# Reading a nanobody interface with SSU72 like protein 3

The target is RNA polymerase II subunit A C-terminal domain phosphatase SSU72 like protein 3, from Bos.

Target sequence: IPRLERLQECRDHFEVIFTCVESVYDRVVEELWVREQETFQPVHVINVDMADNAEDATLGSLIICELCERLQQAGNLEDSLVQVLLAAERKTGKSFLHTVCFY

Starting nanobody, numbered sequentially rather than by an antibody scheme: QVQLQESGGGLVQPGGSLRLSCSASGSGFVFLLMGWYRQALGKQRELVANIRLNGTANYIDSVKGRFTISRDNAKNMVYLQMNSLKPEDTAVYFCNAVASLGDTPRNSYMYWGQGTQVTVSS

The predicted pose of the binder on its target:
Amino acid sequence: IPRLERLQECRDHFEVIFTCVESVYDRVVEELWVREQETFQPVHVINVDMADNAEDATLGSLIICELCERLQQAGNLEDSLVQVLLAAERKTGKSFLHTVCFY
Amino acid sequence: QVQLQESGGGLVQPGGSLRLSCSASGSGFVFLLMGWYRQALGKQRELVANIRLNGTANYIDSVKGRFTISRDNAKNMVYLQMNSLKPEDTAVYFCNAVASLGDTPRNSYMYWGQGTQVTVSS
Repeated sequence: IPRLERLQECRDHFEVIFTCVESVYDRVVEELWVREQETFQPVHVINVDMADNAEDATLGSLIICELCERLQQAGNLEDSLVQVLLAAERKTGKSFLHTVCFY
Repeated sequence: QVQLQESGGGLVQPGGSLRLSCSASGSGFVFLLMGWYRQALGKQRELVANIRLNGTANYIDSVKGRFTISRDNAKNMVYLQMNSLKPEDTAVYFCNAVASLGDTPRNSYMYWGQGTQVTVSS
């Protein structure tokens, strides 16, 4: 399982996991859905696709940082998540994936 | 878009029973997970039970053996049968769903109902 990032400072105390390859996204989502729920807390899994090169990895990291900042600034994270992702897709031209799981 | 509407809350004596219902609507959505959370006065919202599309159910320990969750996939309904109710079960109960739109099946979002009050008091 790839290393995980958590958004610990959100007012709703939700956790966010970023992946950078769609196959990893699919595997993480499947693993979380197959497991018994332990904490009963929602976790948001978001994929920001990064090609295997330094330029795209740098861009992807900057995108993730901006997403984290905007999610922290949102008043209602559950309502704001879709808007934040759509805005980032429009700005970057990238297509993101998102799902809700429980760990 | 997605709307969840609860019913079935009320006032009941200790040891009594209630059955909560939740209707989910949203054209083109698949409801992957449906369930119930509750929030007692002055406490954080906590999961009570949920049930996957395939019928697999999970419960928190404090309600196991007393509560039963079920769903009707054809009608997009989820039910919570609450037996042997205790004063500690007093809370606002919220319907919850994780759903994806069929055009983007690899994306899902969490949705909430307005809540229904359950009061267990003599």

All structures and effects on binding described here are computational predictions, not measurements.

## 1. N107V/Y109W

In the binder's CDR3, N107 rests on target L97 and hydrogen bonds to the H98 backbone, while Y109 packs against target V82 and H98. How does N107V/Y109W alter the interaction?

The predicted interaction is enhanced, and this variant becomes the parent sequence. V107 only grazes the target, while W109 keeps the tyrosine's partners. Binder P105 gains packing on target W33, and the backbones of P105 and S108 now bond to target T99, although S108 packs less against it. A better-seated loop may be responsible, but neither substitution can be credited alone.

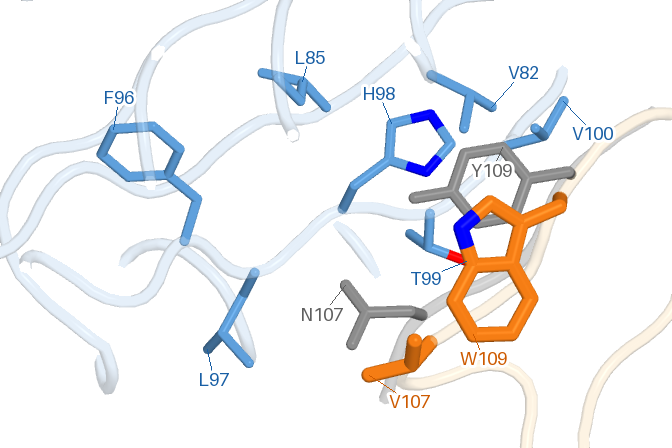
N107V/Y109W beside target V82, L85 and L97 to V100, with old side chains gray, new ones orange and target residues blue. Dashes in these pictures mark polar contacts in a single prediction; the text follows the consensus of the predictions, so the two can differ.

## 2. L33M/Y59F

Binder L33, in CDR1, packs on target F102, and Y59, in CDR2, just brushes target F40. Does binding survive L33M/Y59F intact?

Yes, and it is predicted to improve, so both substitutions are carried forward. The contacts stay the same and do not explain the gain, though flexible methionine might fit the F102 ring more comfortably.

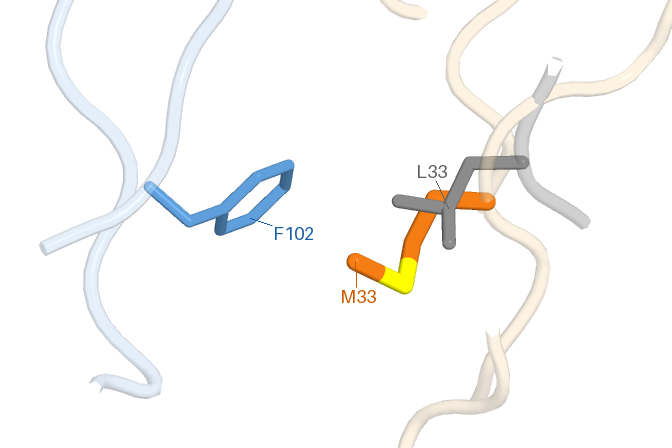
L33M beside target F102.

## 3. P105V

P105, in the binder's CDR3, lies against target W33 and bonds through its backbone to T99. Does P105V make this a weaker binder?

Not weaker but stronger, by prediction, and the variant becomes the parent sequence. V105 keeps both contacts and also packs on target V29, while binder R52 settles against W33. Valine may suit this hydrophobic helix face while freeing the backbone from proline's ring.

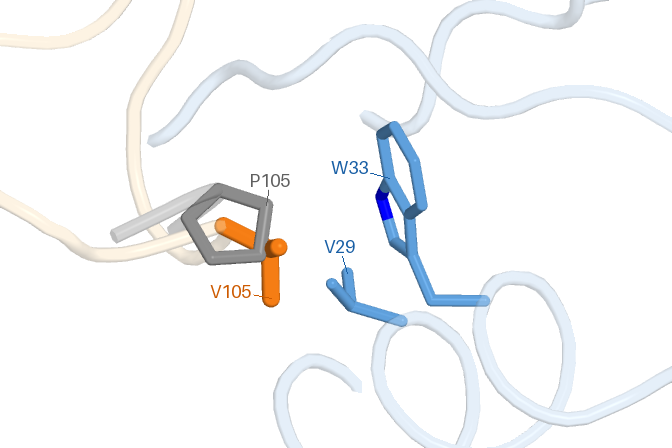
P105V beside target V29 and W33.

## 4. V107D

Binder V107 lightly touches L97, H98 and T99 on a target strand. Would V107D disrupt binding?

Yes, predicted binding is severely disrupted, and the parent sequence stays. The variant cannot be placed reliably on the target. A charge beside hydrophobic L97 may be costly, and aspartate is also less suited than valine to an extended backbone.

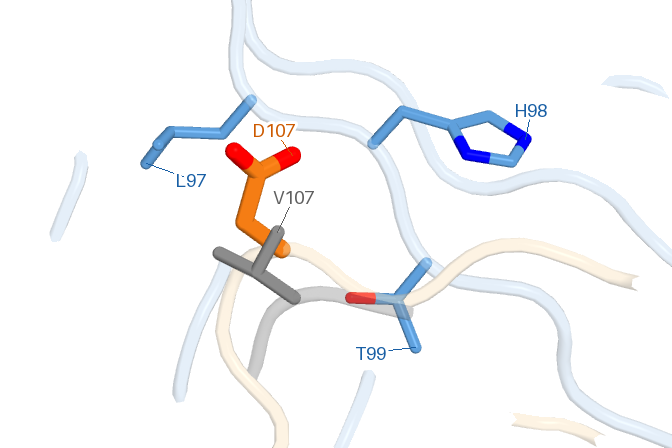
V107D beside target L97, H98 and T99.

## 5. L53R/N54D

Neither L53 nor N54, in the binder's CDR2, has a lasting contact with the target. Does L53R/N54D favour or disfavour binding?

It favours binding in the prediction, and both substitutions join the parent sequence. The new residues make no lasting contact either, but nearby binder N50 gains a hydrogen bond to the backbone of target F40. The benefit is probably indirect, perhaps through the shape of CDR2.

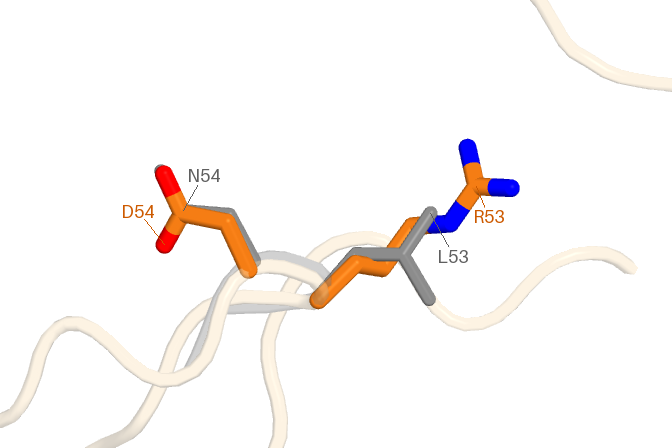
L53R/N54D, with no target residue close enough to be drawn.

## 6. R106W/S108G

In CDR3, binder R106 forms salt bridges with target E22 and D26, and its backbone bonds to Y25. Binder S108 hydrogen bonds to target H98, T99 and V100, using both backbone and hydroxyl. What does R106W/S108G do to the interaction?

The predicted interaction is greatly diminished, and the variant is set aside. No dependable pose emerges. Tryptophan cannot form salt bridges, and glycine lacks the hydroxyl and loosens the loop, so either could be responsible.

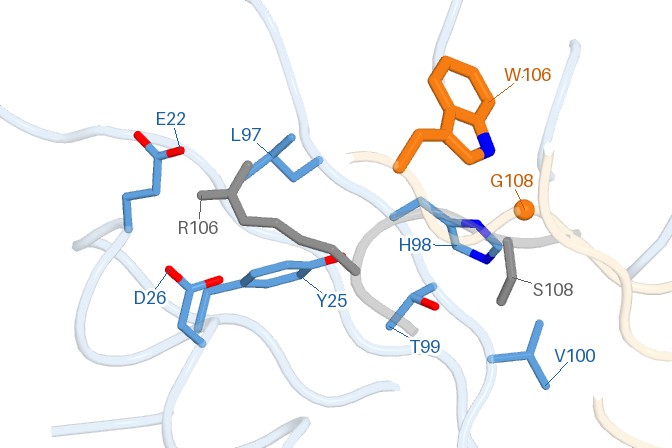
R106W/S108G overlaid on the parent's pose, near target E22, Y25, D26 and L97 to V100.

## 7. R106G/S108R

Binder R106 faces the target's acidic helix residues, and S108 lies along its strand. Does binding come through R106G/S108R intact?

No, it is predicted to weaken sharply, so the parent sequence stands. The binder's placement becomes uncertain. The loop keeps its net charge, but an arginine at 108 probably cannot replace one facing E22 and D26, and the serine hydroxyl is gone too.

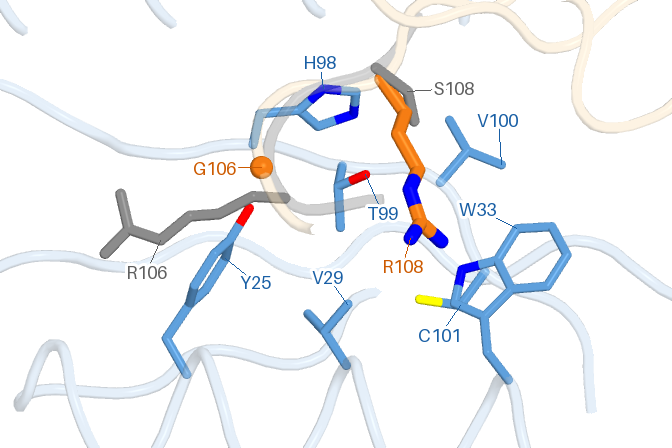
R106G/S108R overlaid on the parent's pose, near target Y25, V29, W33 and H98 to C101.

## 8. R52Q/S108F

Binder R52, in CDR2, packs on target W33 and bonds to its backbone, while S108 holds target H98 to V100. Is the R52Q/S108F variant a weaker binder?

Yes, much weaker by prediction, and it is not kept. It has no convincing pose. Glutamine lacks arginine's reach and charge, and phenylalanine cannot supply serine's side-chain hydrogen bonds, so two attachment points may suffer at once.

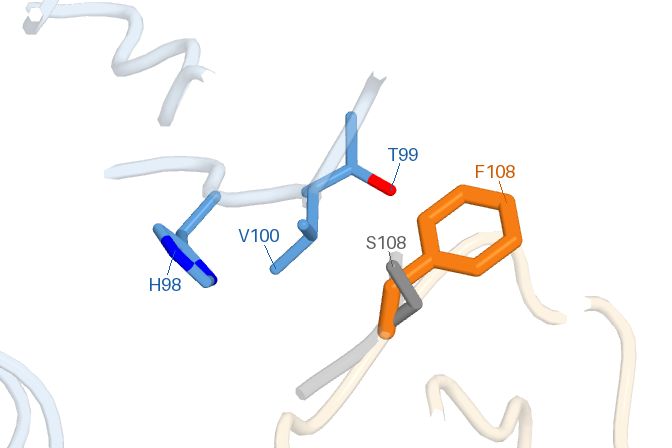
S108F overlaid on the parent's pose, near target H98, T99 and V100.

## 9. R52F/S108E

The same binder pair, R52 on target W33 and S108 on the strand around T99, now receives different chemistry. Would R52F/S108E upset binding?

Yes, modelled binding is badly disrupted, and the parent sequence remains. Again the pose is unresolved. Phenylalanine could in principle stack on W33 but cannot bond to its backbone. Glutamate is polar, yet unlike serine it cannot donate a side-chain hydrogen bond to a backbone carbonyl.

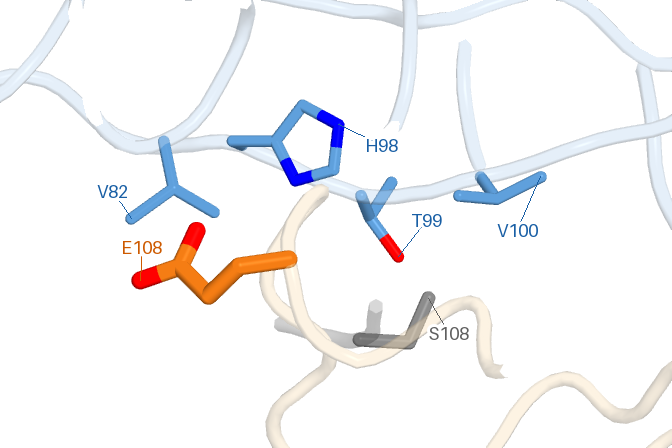
S108E overlaid on the parent's pose, near target V82 and H98 to V100.

## 10. L32T/V107S

Binder L32, in CDR1, packs on target W33, and V107 skims target L97 to T99. Does L32T/V107S help or hinder binding?

It strongly disfavours predicted binding and is dropped. T32 still meets W33, and S107 grazes target Y25, H98 and T99. Binder V105 loses W33, N50 loses its bond to F40, and S108 trades its backbone bond to T99 for packing. Smaller, more polar side chains may support the loops less well, though the two effects cannot be separated.

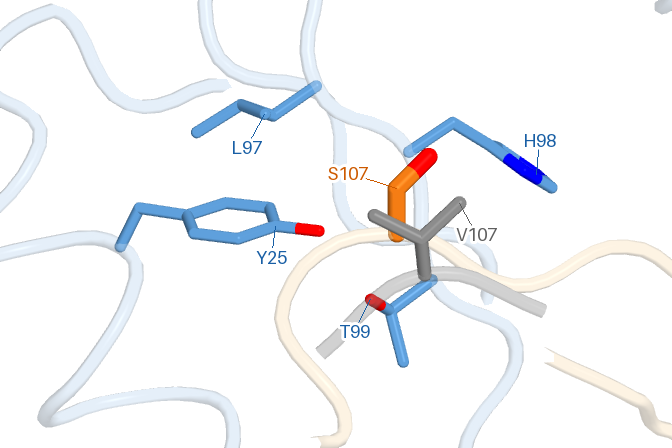
V107S beside target Y25 and L97 to T99.

## 11. R106F/S108T

Binder R106 pairs with target E22 and D26, and S108 bonds along target H98 to V100. How does R106F/S108T change the interaction?

It is greatly diminished in the prediction, and the parent sequence is retained. The binder adopts a different pose, with F106 barely reaching target F18 and T19, and T108 brushing V16 and I17. Keeping a hydroxyl at 108 does not preserve the arrangement here, perhaps because the salt bridges are gone or because threonine's methyl fits poorly.

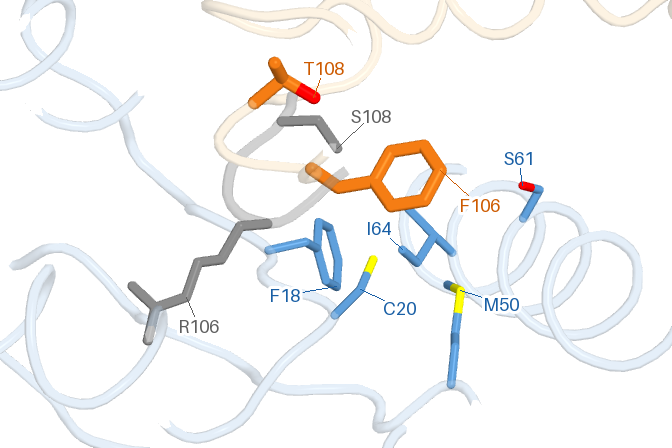
R106F/S108T with the old and new binders superimposed, near target F18, C20, M50, S61 and I64.

## 12. M33L/F59Y

Binder M33 packs on target F102, and F59 lightly touches target F40. Does binding survive M33L/F59Y, which restores the starting residues?

No, it is predicted to weaken, so M33 and F59 stay. The restored residues touch the same partners, but binder N50 loses its bond to the F40 backbone. This agrees with variant 2 and suggests a subtle effect on fit, without showing which position matters.

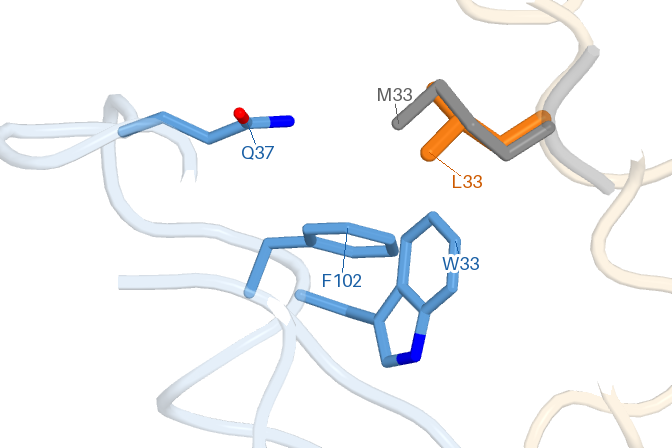
M33L beside target W33, Q37 and F102.

## 13. L32I/S108M

Binder L32 leans on target W33, while S108 bonds to the target strand through backbone and side chain. Does L32I/S108M give a weaker binder?

Yes, weaker by prediction, and the parent sequence is unchanged. I32 still packs on W33. M108 also reaches W33 and keeps backbone bonds to H98 and T99, but the hydroxyl's bonds and the backbone pairing with H98 disappear. Binder V105 loses target V29, and M110 exchanges target E78 for H44. A larger residue can evidently be accommodated at 108, though its packing may not repay the lost hydrogen bonds.

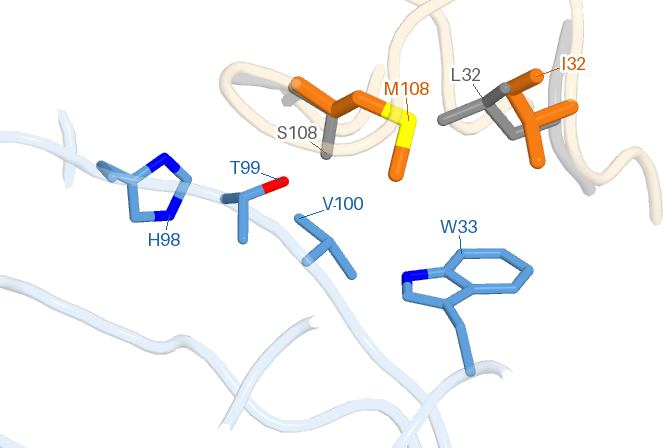
L32I/S108M beside target W33 and H98 to V100.

## 14. V107T

Binder V107 makes only glancing contact with target L97, H98 and T99. Would V107T disrupt binding?

No, predicted binding looks undisturbed, and with no clear gain the parent sequence keeps valine. T107 grazes H98 and T99, and binder framework residue R45 gains a backbone-to-backbone bond with target R11. Threonine shares valine's size and branching at the beta carbon. Set beside the aspartate result, this suggests that shape matters here and that an uncharged polar group is acceptable.

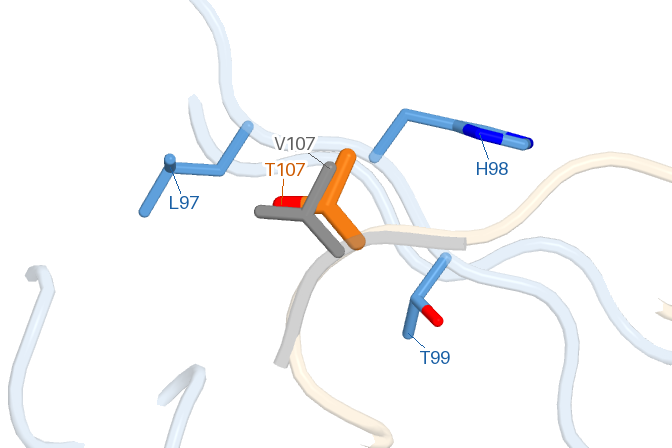
V107T beside target L97, H98 and T99.

## 15. L32M/S108P

Binder L32 contacts target W33, and the backbone of S108 pairs with that of target H98. Does L32M/S108P favour or disfavour binding?

It heavily disfavours binding in the prediction and is discarded. No reliable pose is found. Proline has neither a backbone NH nor a hydroxyl, making it a likely obstacle to strand pairing, although M32 may contribute.

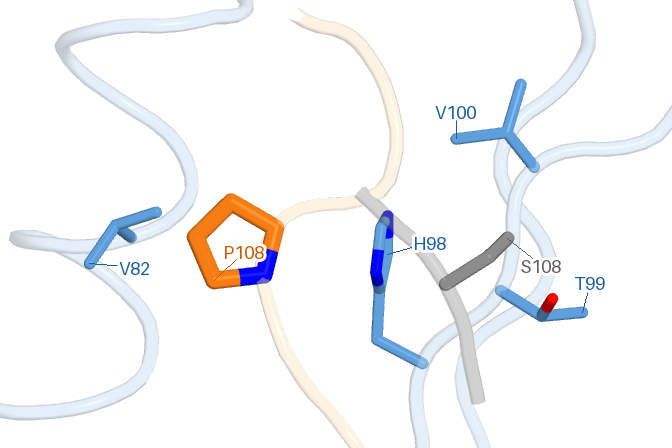
S108P overlaid on the parent's pose, near target V82 and H98 to V100.

## 16. S108Y/W109L

Next to binder S108 and its bonds to the target strand, W109 now packs on target H98 and the helix residues L81, V82 and L85. How does S108Y/W109L affect the interaction?

The computed interaction is much diminished, so the parent sequence holds. The variant has no settled position on the target. Tyrosine's hydroxyl probably lies too far out to replace serine's, and leucine offers less surface than tryptophan to this broad hydrophobic patch.

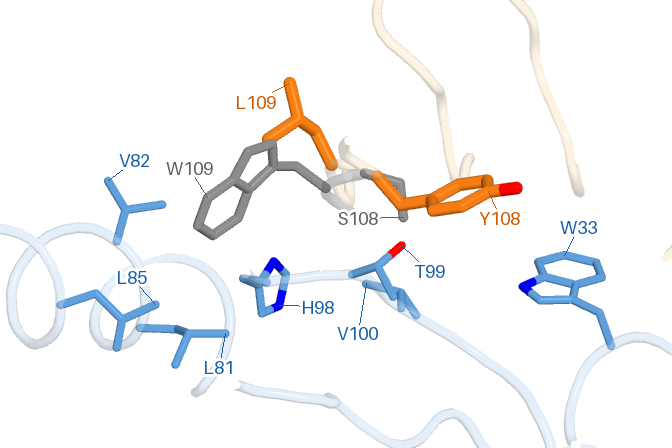
S108Y/W109L overlaid on the parent's pose, near target W33, L81, V82, L85 and H98 to V100.

## 17. R52L/V98G

Binder R52 packs and bonds at target W33, and binder V98, in CDR3, packs on target V100 and F102. Is binding still intact after R52L/V98G?

No, it is predicted to weaken greatly, and the variant is left behind. Its pose is uncertain, even with S108 present. Leucine cannot make arginine's hydrogen bond, while glycine may leave a hydrophobic gap and slacken the base of CDR3.

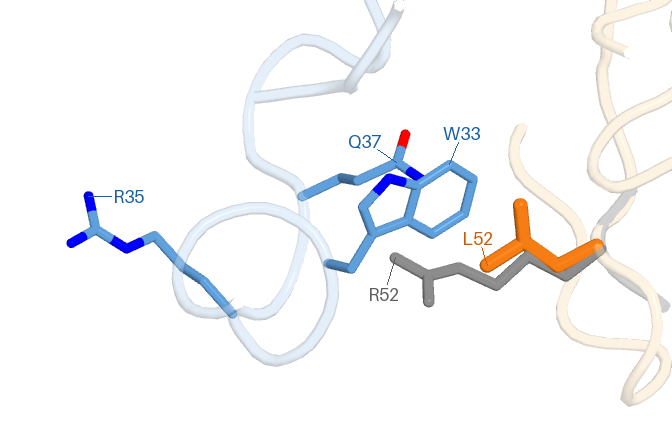
R52L overlaid on the parent's pose, near target W33, R35 and Q37.

## 18. V105P/V107L

Binder V105 packs on target V29 and W33 and bonds through its backbone to T99, while V107 skirts L97 to T99. Does V105P/V107L make the binder weaker?

Yes, far weaker by prediction, and both valines are kept. P105 retains valine's contacts and L107 packs on L97, while binder N50 loses its bond to F40. These contacts hardly explain so large a drop. Since proline also reaches V29 here, valine's advantage may lie in backbone geometry, and leucine lacks the beta branching that seems to suit 107.

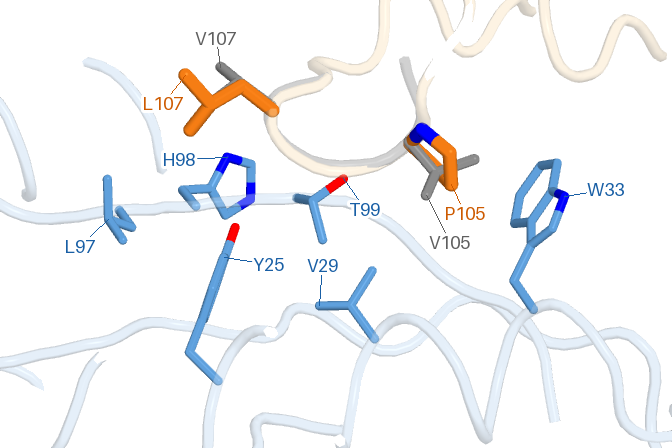
V105P/V107L beside target Y25, V29, W33 and L97 to T99.

## 19. R52A/S108R

Binder R52 engages target W33, and S108 is bonded to target H98, T99 and V100. Would R52A/S108R disrupt binding?

Yes, severe disruption is predicted, and the parent sequence stays. No trustworthy pose results. Alanine removes most of the side chain that meets W33, and arginine at 108 probably cannot reproduce serine's short-range bonds.

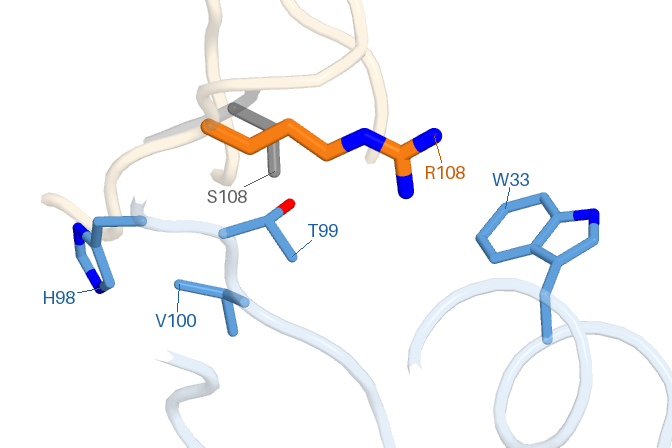
S108R beside target W33 and H98 to V100.

## The resulting design and what the target asks of it

The best design is variant 5, which carries L33M/L53R/N54D/Y59F/P105V/N107V/Y109W. Its interface is modelled with confidence, and it is predicted to bind far better than the starting nanobody.

Its sequence: QVQLQESGGGLVQPGGSLRLSCSASGSGFVFLMMGWYRQALGKQRELVANIRRDGTANFIDSVKGRFTISRDNAKNMVYLQMNSLKPEDTAVYFCNAVASLGDTVRVSWMYWGQGTQVTVSS

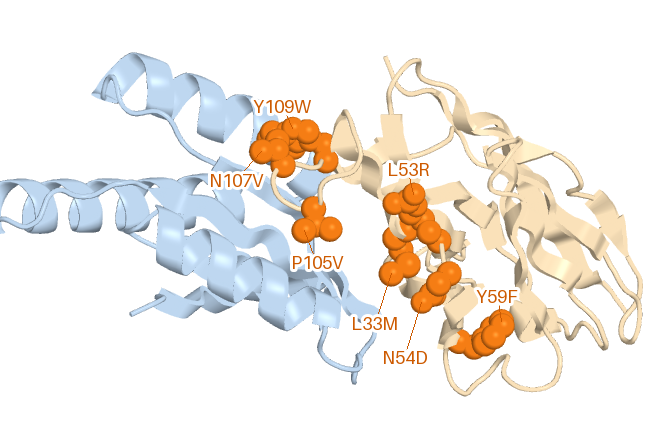
The whole final complex, with the target pale blue, the binder pale orange and side chains that differ from the start shown as orange spheres.

The predictions favour a CDR3 that lies along the target's H98 to V100 strand and reaches the helices beside it. On the binder, that means a small hydrogen-bonding serine at 108, arginine at 106 facing target E22 and D26, and a large aromatic at 109 against target L81, V82 and L85. Valine is preferred over proline at 105, and 107 does best with a small beta-branched residue, valine or threonine.

Around this loop, the modelled interface is largely hydrophobic. Binder L32 and R52 meet target W33, with R52 also bonding to its backbone. Binder M33, V98 and M110 cover the patch formed by target P42, V100 and F102, while binder L47, N50 and N58 engage target F40. Binder R53 and D54 are favoured together despite having no steady contact.

The predictions argue against aspartate at 107 and against replacing R52, R106 or S108. Every variant that alters one of those residues fares worse, but each carries a second substitution, so their individual importance remains an inference.